Biochemist: The target is the PadR N-terminal domain-containing transcription regulator from Bacillaceae.

Target sequence: MKNKLHQSYMSRLSFSENRRLAVKSAIKQKQTLEWEDFQTTCIRNILLSLKQEPKDGFALSTSLLKDLESPFRHQEADIYTLLHLLEEKGWIKGRWDDHIRIYRLTFMGKLTADRLVKGKAKTRTEIKQLIRMQL

Starting binder sequence: SEEEEEEVKAKLKPIQKRIKEAVDHGDVEALKELLEELEELAEDNPGPFEELQEMLNAVKELIEEFEEDDEEDEDEDDEEEDKN

The two are predicted to dock like this:
Amino acid sequence: MKNKLHQSYMSRLSFSENRRLAVKSAIKQKQTLEWEDFQTTCIRNILLSLKQEPKDGFALSTSLLKDLESPFRHQEADIYTLLHLLEEKGWIKGRWDDHIRIYRLTFMGKLTADRLVKGKAKTRTEIKQLIRMQL
Amino acid sequence: SEEEEEEVKAKLKPIQKRIKEAVDHGDVEALKELLEELEELAEDNPGPFEELQEMLNAVKELIEEFEEDDEEDEDEDDEEEDKN
Repeated sequence: MKNKLHQSYMSRLSFSENRRLAVKSAIKQKQTLEWEDFQTTCIRNILLSLKQEPKDGFALSTSLLKDLESPFRHQEADIYTLLHLLEEKGWIKGRWDDHIRIYRLTFMGKLTADRLVKGKAKTRTEIKQLIRMQL
Repeated sequence: SEEEEEEVKAKLKPIQKRIKEAVDHGDVEALKELLEELEELAEDNPGPFEELQEMLNAVKELIEEFEEDDEEDEDEDDEEEDKN
């Protein structure tokens, strides 16, 4: 058994491996923050778009994806996930008009959109927490 | 009826403005007064008035939010309010 000679070597490997794990964790954290920032921007744009007028999910998805630079712009299902999240939160409400689901802001959604326009940091934090809870 | 809905909307419009002002100022006491007015309006106008119910729910949530913030996050809101 060469455990004693390899113990010092394994300690150095363990130290190097700990550094690699720390870098890997930092990269994952950065990617998570970038994903959260994208979803936050999407939510902001959805709320501001609905402040103008009620819209169906296709109109929201098309307009949103056209204006955003993102690796997720072709994933329409992610946008509908955000719409579901906003509806569960009570900030938007959908209704069926024939075969089309039309969304509008609720009263709370209107207040939230107004607070976003005013740059309230607490509202931005609330949106990020909402996104994190969907995990 | 459509006439009843329009009458309720007309009564809600000034209340809506006051809610927005109370939220802007963090005025919990004003929100509590507005809640009482909304509850009274709901008693006087029984029916599925969606906007009225949304305002009731929102004011209740806002009161809870602001009372919770007074205990923990008051400085954070003050910092944001100090910045234009």

Structural biologist: All structures here are computed, and the binding outcomes are inferred from them rather than measured.

Biochemist: How would you classify the effect of E65A with E81P on binding?

Structural biologist: Essentially unchanged, as predicted. In the binder's third helix, alanine gives up E65's salt bridge to target R115 and its packing on K122, and the pose shifts. Position 81 makes no lasting contact either way. The bridge seems dispensable, and the starting design remains the parent.

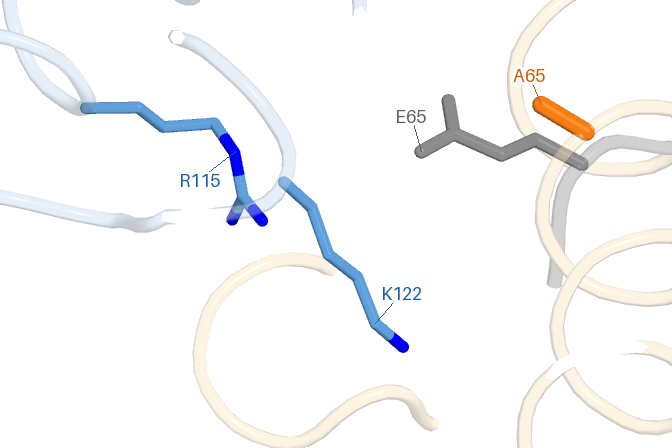
E65A near target R115 and K122, with the old side chain gray, the new one orange and target residues blue. Throughout, dashed lines are the polar contacts of just the one model drawn; the text counts only contacts that most of the models share.

Biochemist: Could I19L, E50Q and E54Y boost binding?

Structural biologist: No, predicted binding falls sharply. L19 still touches target F107, but Q50 loses the salt bridges to K93 and R104. Y54 abandons R104 and a hydrogen bond to F107's backbone for K89 and G90. The binder shifts, pulling its A58 and L62 off F107 and M108. Removing both acids is a plausible cause.

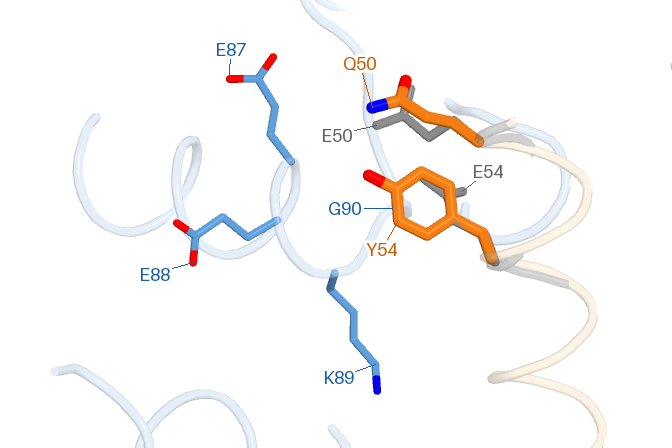
E54Y and E50Q with target E87, E88, K89 and G90, the old binder overlaid on the new pose.

Biochemist: Would V23F, L62Y and E65F disrupt binding?

Structural biologist: Yes, severely in the prediction, which finds no reliable arrangement. The original residues lie against target R115, M108 and K122. Three aromatic rings at once may crowd that surface, but I can't blame any single one.

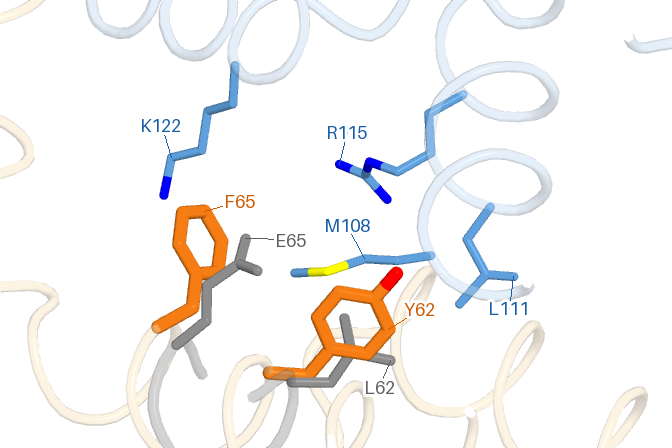
L62Y and E65F with target M108, L111, R115 and K122.

Biochemist: Are E50A and M55Q likely to hurt the interaction?

Structural biologist: Yes, the predicted loss is large, and the docking becomes uncertain. Alanine cannot pair with target K93 and R104 as E50 does, while glutamine puts a polar amide where M55 covers F107. Either could be costly.

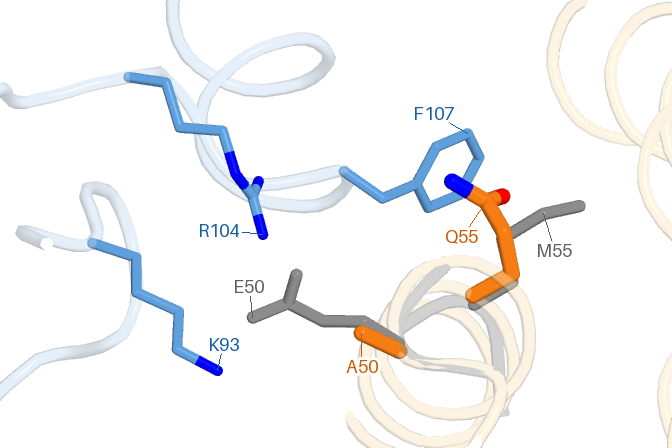
E50A and M55Q placed on the parent's pose, with target K93, R104 and F107.

Biochemist: Does the L62D, E81H variant bind less well than the parent?

Structural biologist: Yes, far less well by prediction, with no dependable pose. Binder E81 has no stable contact, whereas L62 rests on target M108. I suspect the aspartate, since burying a charge against methionine is unfavorable.

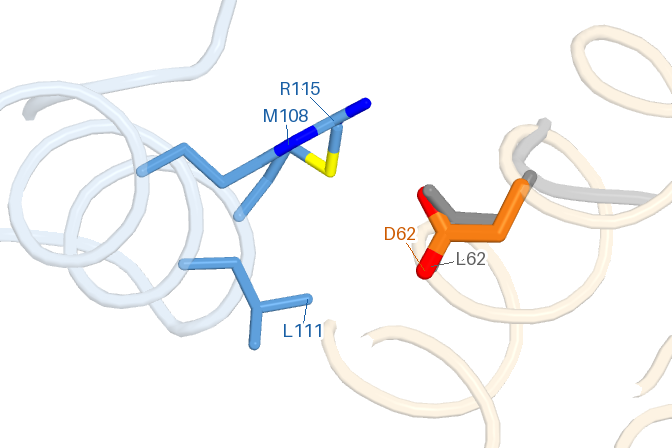
L62D placed on the parent's pose, with target M108, L111 and R115.

Biochemist: Which way does binding go with M55Q and A58L?

Structural biologist: The prediction is a steep decrease, without a convincing complex. Binder A58 nestles against target F107 and M108, where leucine may not fit. But M55Q again makes an F107 contact polar, so the two effects can't be separated.

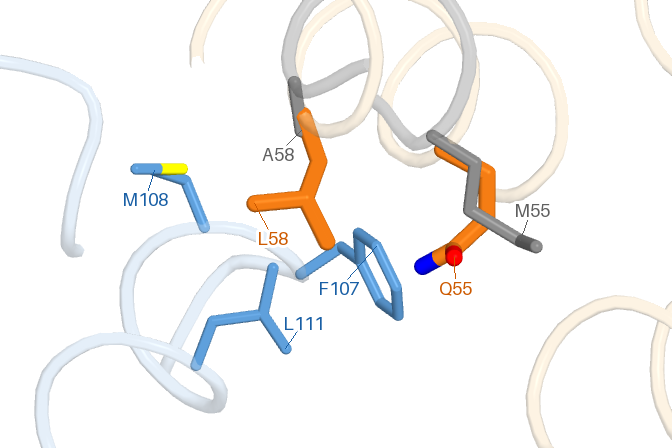
A58L and M55Q placed on the parent's pose, with target F107, M108 and L111.

Biochemist: Could I19S, E54Y and D77I strengthen binding?

Structural biologist: No, it likely weakens greatly, and the binder's placement is unresolved. Serine removes much of first-helix I19's greasy surface against target F107, and tyrosine cannot replace E54's salt bridge to R104. D77 sits in a loop with no regular contact, so it is less suspect.

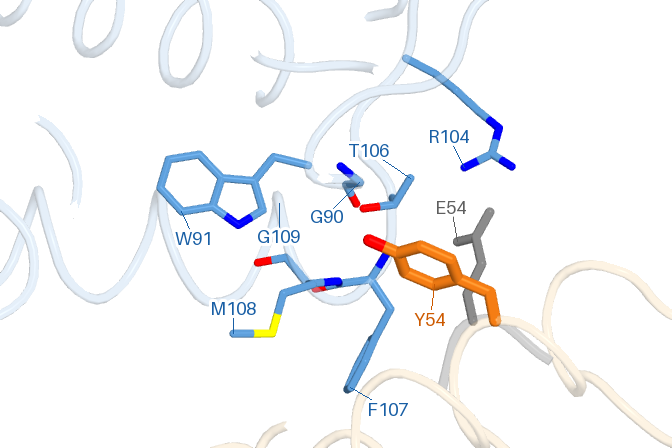
E54Y placed on the parent's pose, with target residues including R104, T106 and F107.

Biochemist: Would E54A with L62S disrupt the interaction?

Structural biologist: Yes, it is predicted to suffer badly, with no trustworthy pose. Alanine lacks the carboxylate that reaches target R104 and the F107 backbone, and serine offers M108 little to pack against. Two separate holds are probably weakened together.

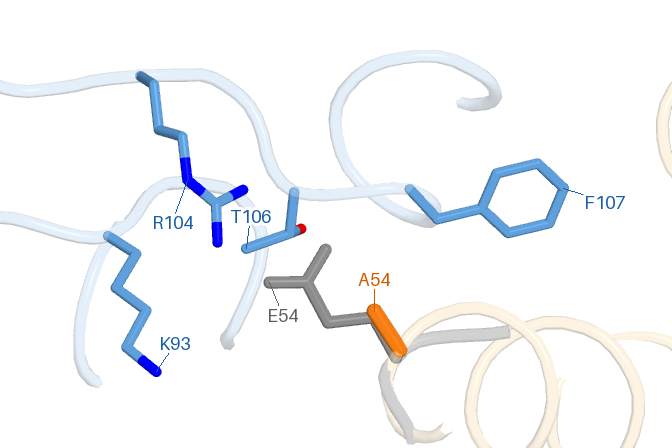
E54A placed on the parent's pose, with target K93, R104, T106 and F107.

Biochemist: Are V23E, E50Q and M55L likely to hurt?

Structural biologist: Yes, predicted binding is much poorer, and the binder docks differently. Position 23 leaves target R115 and, as glutamate, pairs with K118 but approaches the like-charged D114. L55 keeps contact with F107, while Q50 again loses K93 and R104. The new salt bridge apparently cannot compensate.

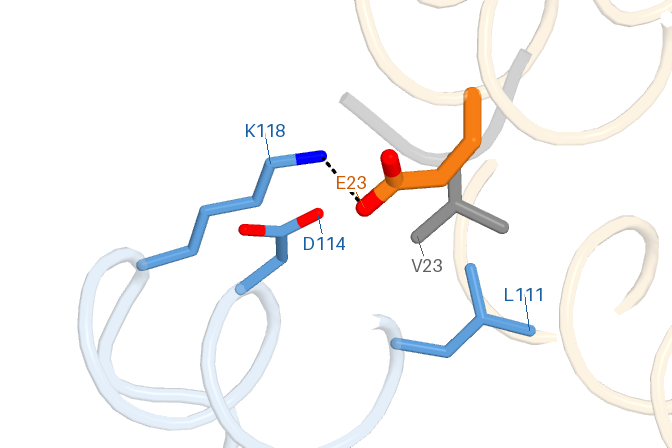
V23E with target L111, D114 and K118, the old binder overlaid on the new pose.

Biochemist: Does the Q16K, G26E variant bind less well than the parent?

Structural biologist: No, it is predicted to bind better. K16 lies on target F107 as glutamine did. In the binder's loop, G26 has no steady contact, but E26 forms a salt bridge to K122. That may explain the gain, although the mutations come together and binder E61 now nears the acidic E126. This becomes the parent.

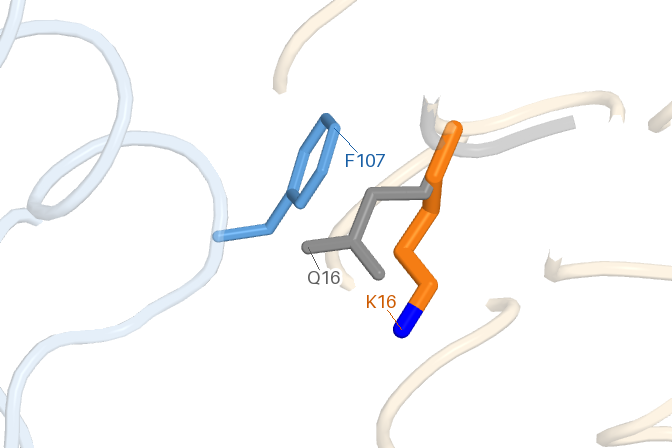
Q16K beside target F107.

Biochemist: How would you classify K60R with E61Q?

Structural biologist: Predicted binding is about unchanged. Binder position 60 stays out of contact. Q61 gives up a salt bridge to target K89 but sheds the repulsion from E126, hydrogen-bonds to W91 and the K89 backbone, and packs on M108. It looks like an even trade, and the parent stays.

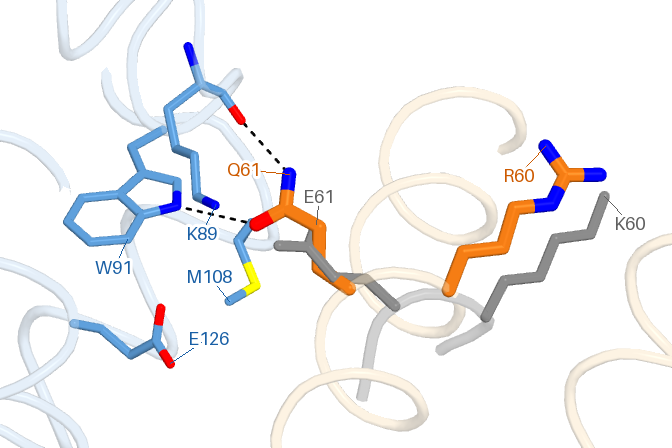
E61Q and K60R with target K89, W91, M108 and E126.

Biochemist: Could K16S, E50H and E65R boost affinity?

Structural biologist: No, they likely reduce it. S16 still meets target F107, but H50 only grazes K93, losing both salt bridges. R65 swaps a bridge with R115 for one with E126, and comes near the positive K89. Losing E50 again fits the earlier declines, though it isn't isolated.

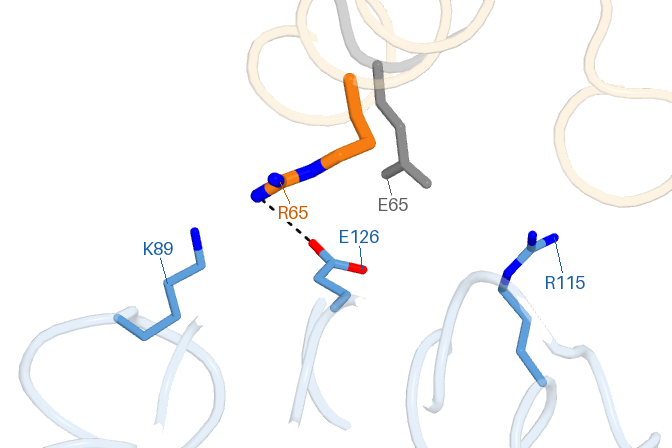
E65R with target K89, R115 and E126.

Biochemist: Would I15V, K16Q and D69R disrupt binding?

Structural biologist: Yes, the prediction is weaker. Binder position 15 has no persistent contact, and the restored Q16 still touches target F107. D69's salt bridge to K122 gives way to an arginine beside R115 and K122. Repulsion is the likeliest explanation, though losing K16 may contribute.

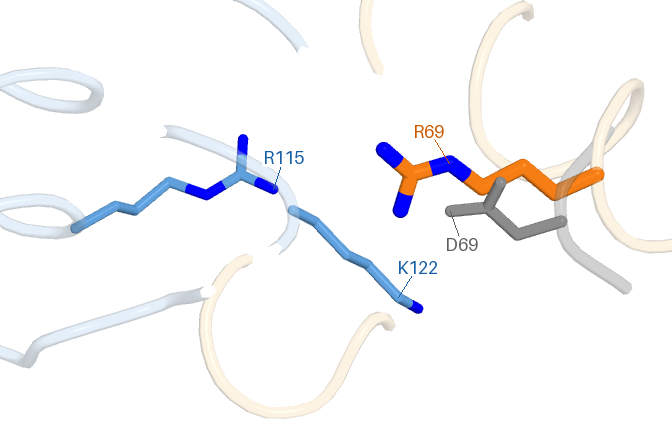
D69R near target R115 and K122.

Biochemist: Are L62F, E65L and D69Q likely to hurt the interaction?

Structural biologist: No, they should actually help, according to the prediction. Position 62 moves from target M108 to L111 and R115, where a ring suits the leucine and arginine's flat face. L65 loses the R115 bridge but packs on E126 instead of repelling it. Q69 trades its K122 bridge for packing. Binder E26 now also pairs with R115, perhaps covering for E65. All three carry forward as the new parent, with no individual credit.

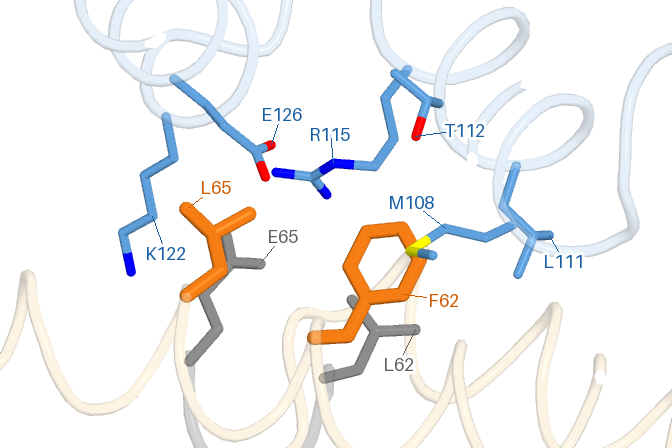
L62F and E65L with target M108, L111, T112, R115, K122 and E126.

Biochemist: Does the E61Q, E64A, K83L variant bind less well?

Structural biologist: No, about as well in the model. Q61 again exchanges the target K89 salt bridge for hydrogen bonds to its backbone and W91, and binder F62 adds contact with M108. Positions 64 and 83 don't engage the target. These mutations aren't kept.

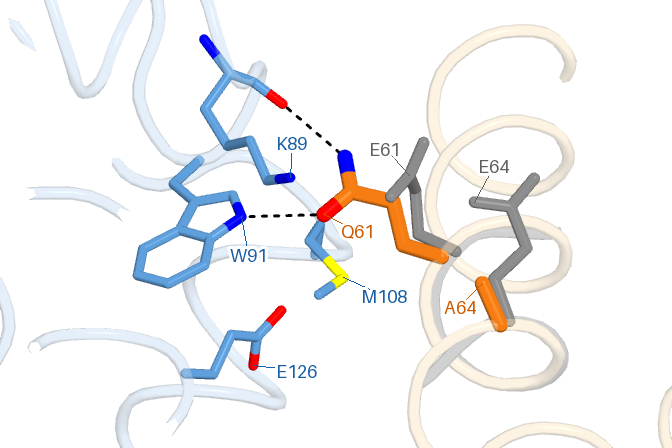
E61Q and E64A with target K89, W91, M108 and E126.

Biochemist: And how would you classify I19V, H25K and E61Q?

Structural biologist: Roughly unchanged in predicted binding. The smaller V19 still reaches target F107, position 25 makes no lasting contact, and Q61 repeats its exchange. Binder F62 gains M108 while K20 loses L111. Valine seems hydrophobic enough here, but the parent stands.

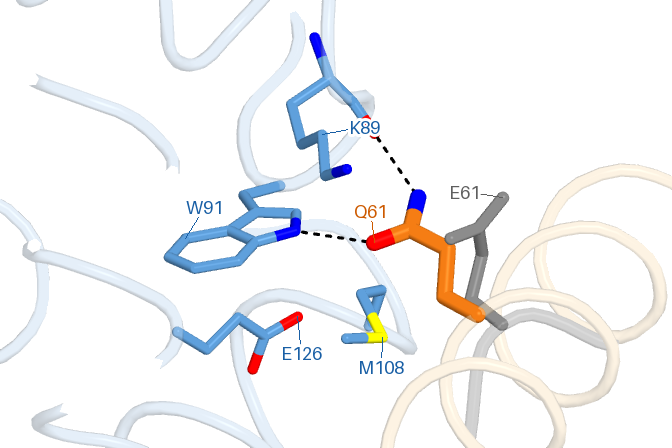
E61Q with target K89, W91, M108 and E126.

Biochemist: Could K60R, E64A and E68I boost binding?

Structural biologist: No, it likely stays level. These third-helix positions hold no steady contact with the target before or after, which probably explains why. The parent is retained.

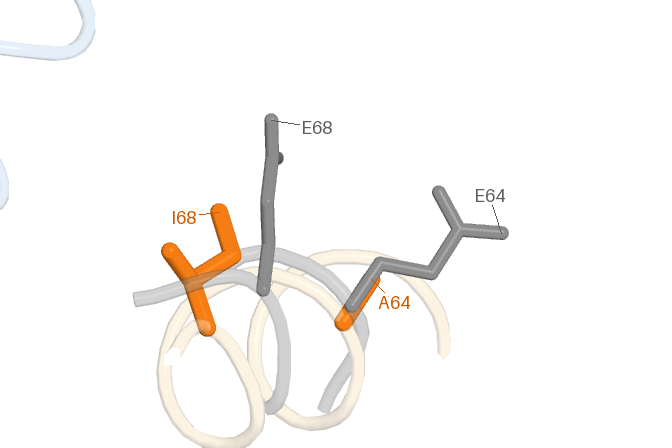
E68I and E64A, with no target residue close enough to draw.

Biochemist: Which design is best overall?

Structural biologist: The one carrying Q16K, G26E, L62F, E65L and D69Q. It is predicted to bind far better than the start, with a confidently modelled interface.

Final sequence: SEEEEEEVKAKLKPIKKRIKEAVDHEDVEALKELLEELEELAEDNPGPFEELQEMLNAVKEFIELFEEQDEEDEDEDDEEEDKN

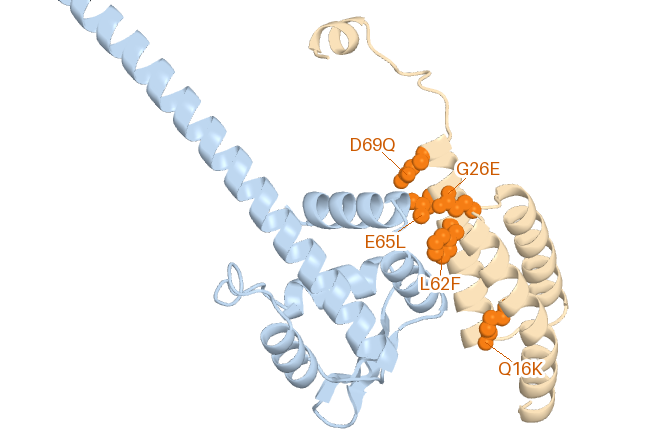
The final complex, target pale blue and binder pale orange, with side chains that differ from the start as orange spheres.

Biochemist: What does this target want from a binder?

Structural biologist: The predictions favor a hydrophobic center edged with acids. Binder I19, M55 and a small A58 cover target F107, with K16 alongside, while F62 lies on L111 and R115, joined at R115 by V23 and F66. E50 and E54 pair with target R104, and E50 with K93 too. Every variant replacing either fares worse, although always with other mutations. On the other side, binder D24 meets K118, E26 meets R115 and K122, and D70 meets K122.

Uncharged side chains suit binder positions 65 and 69, and 61 accepts glutamate or glutamine. The predictions argue against polar replacements at 19, 55 and 62, extra bulk at 58, several new aromatics together around R115, and positive charge facing R115 and K122. Mutations away from the interface show no sign of helping.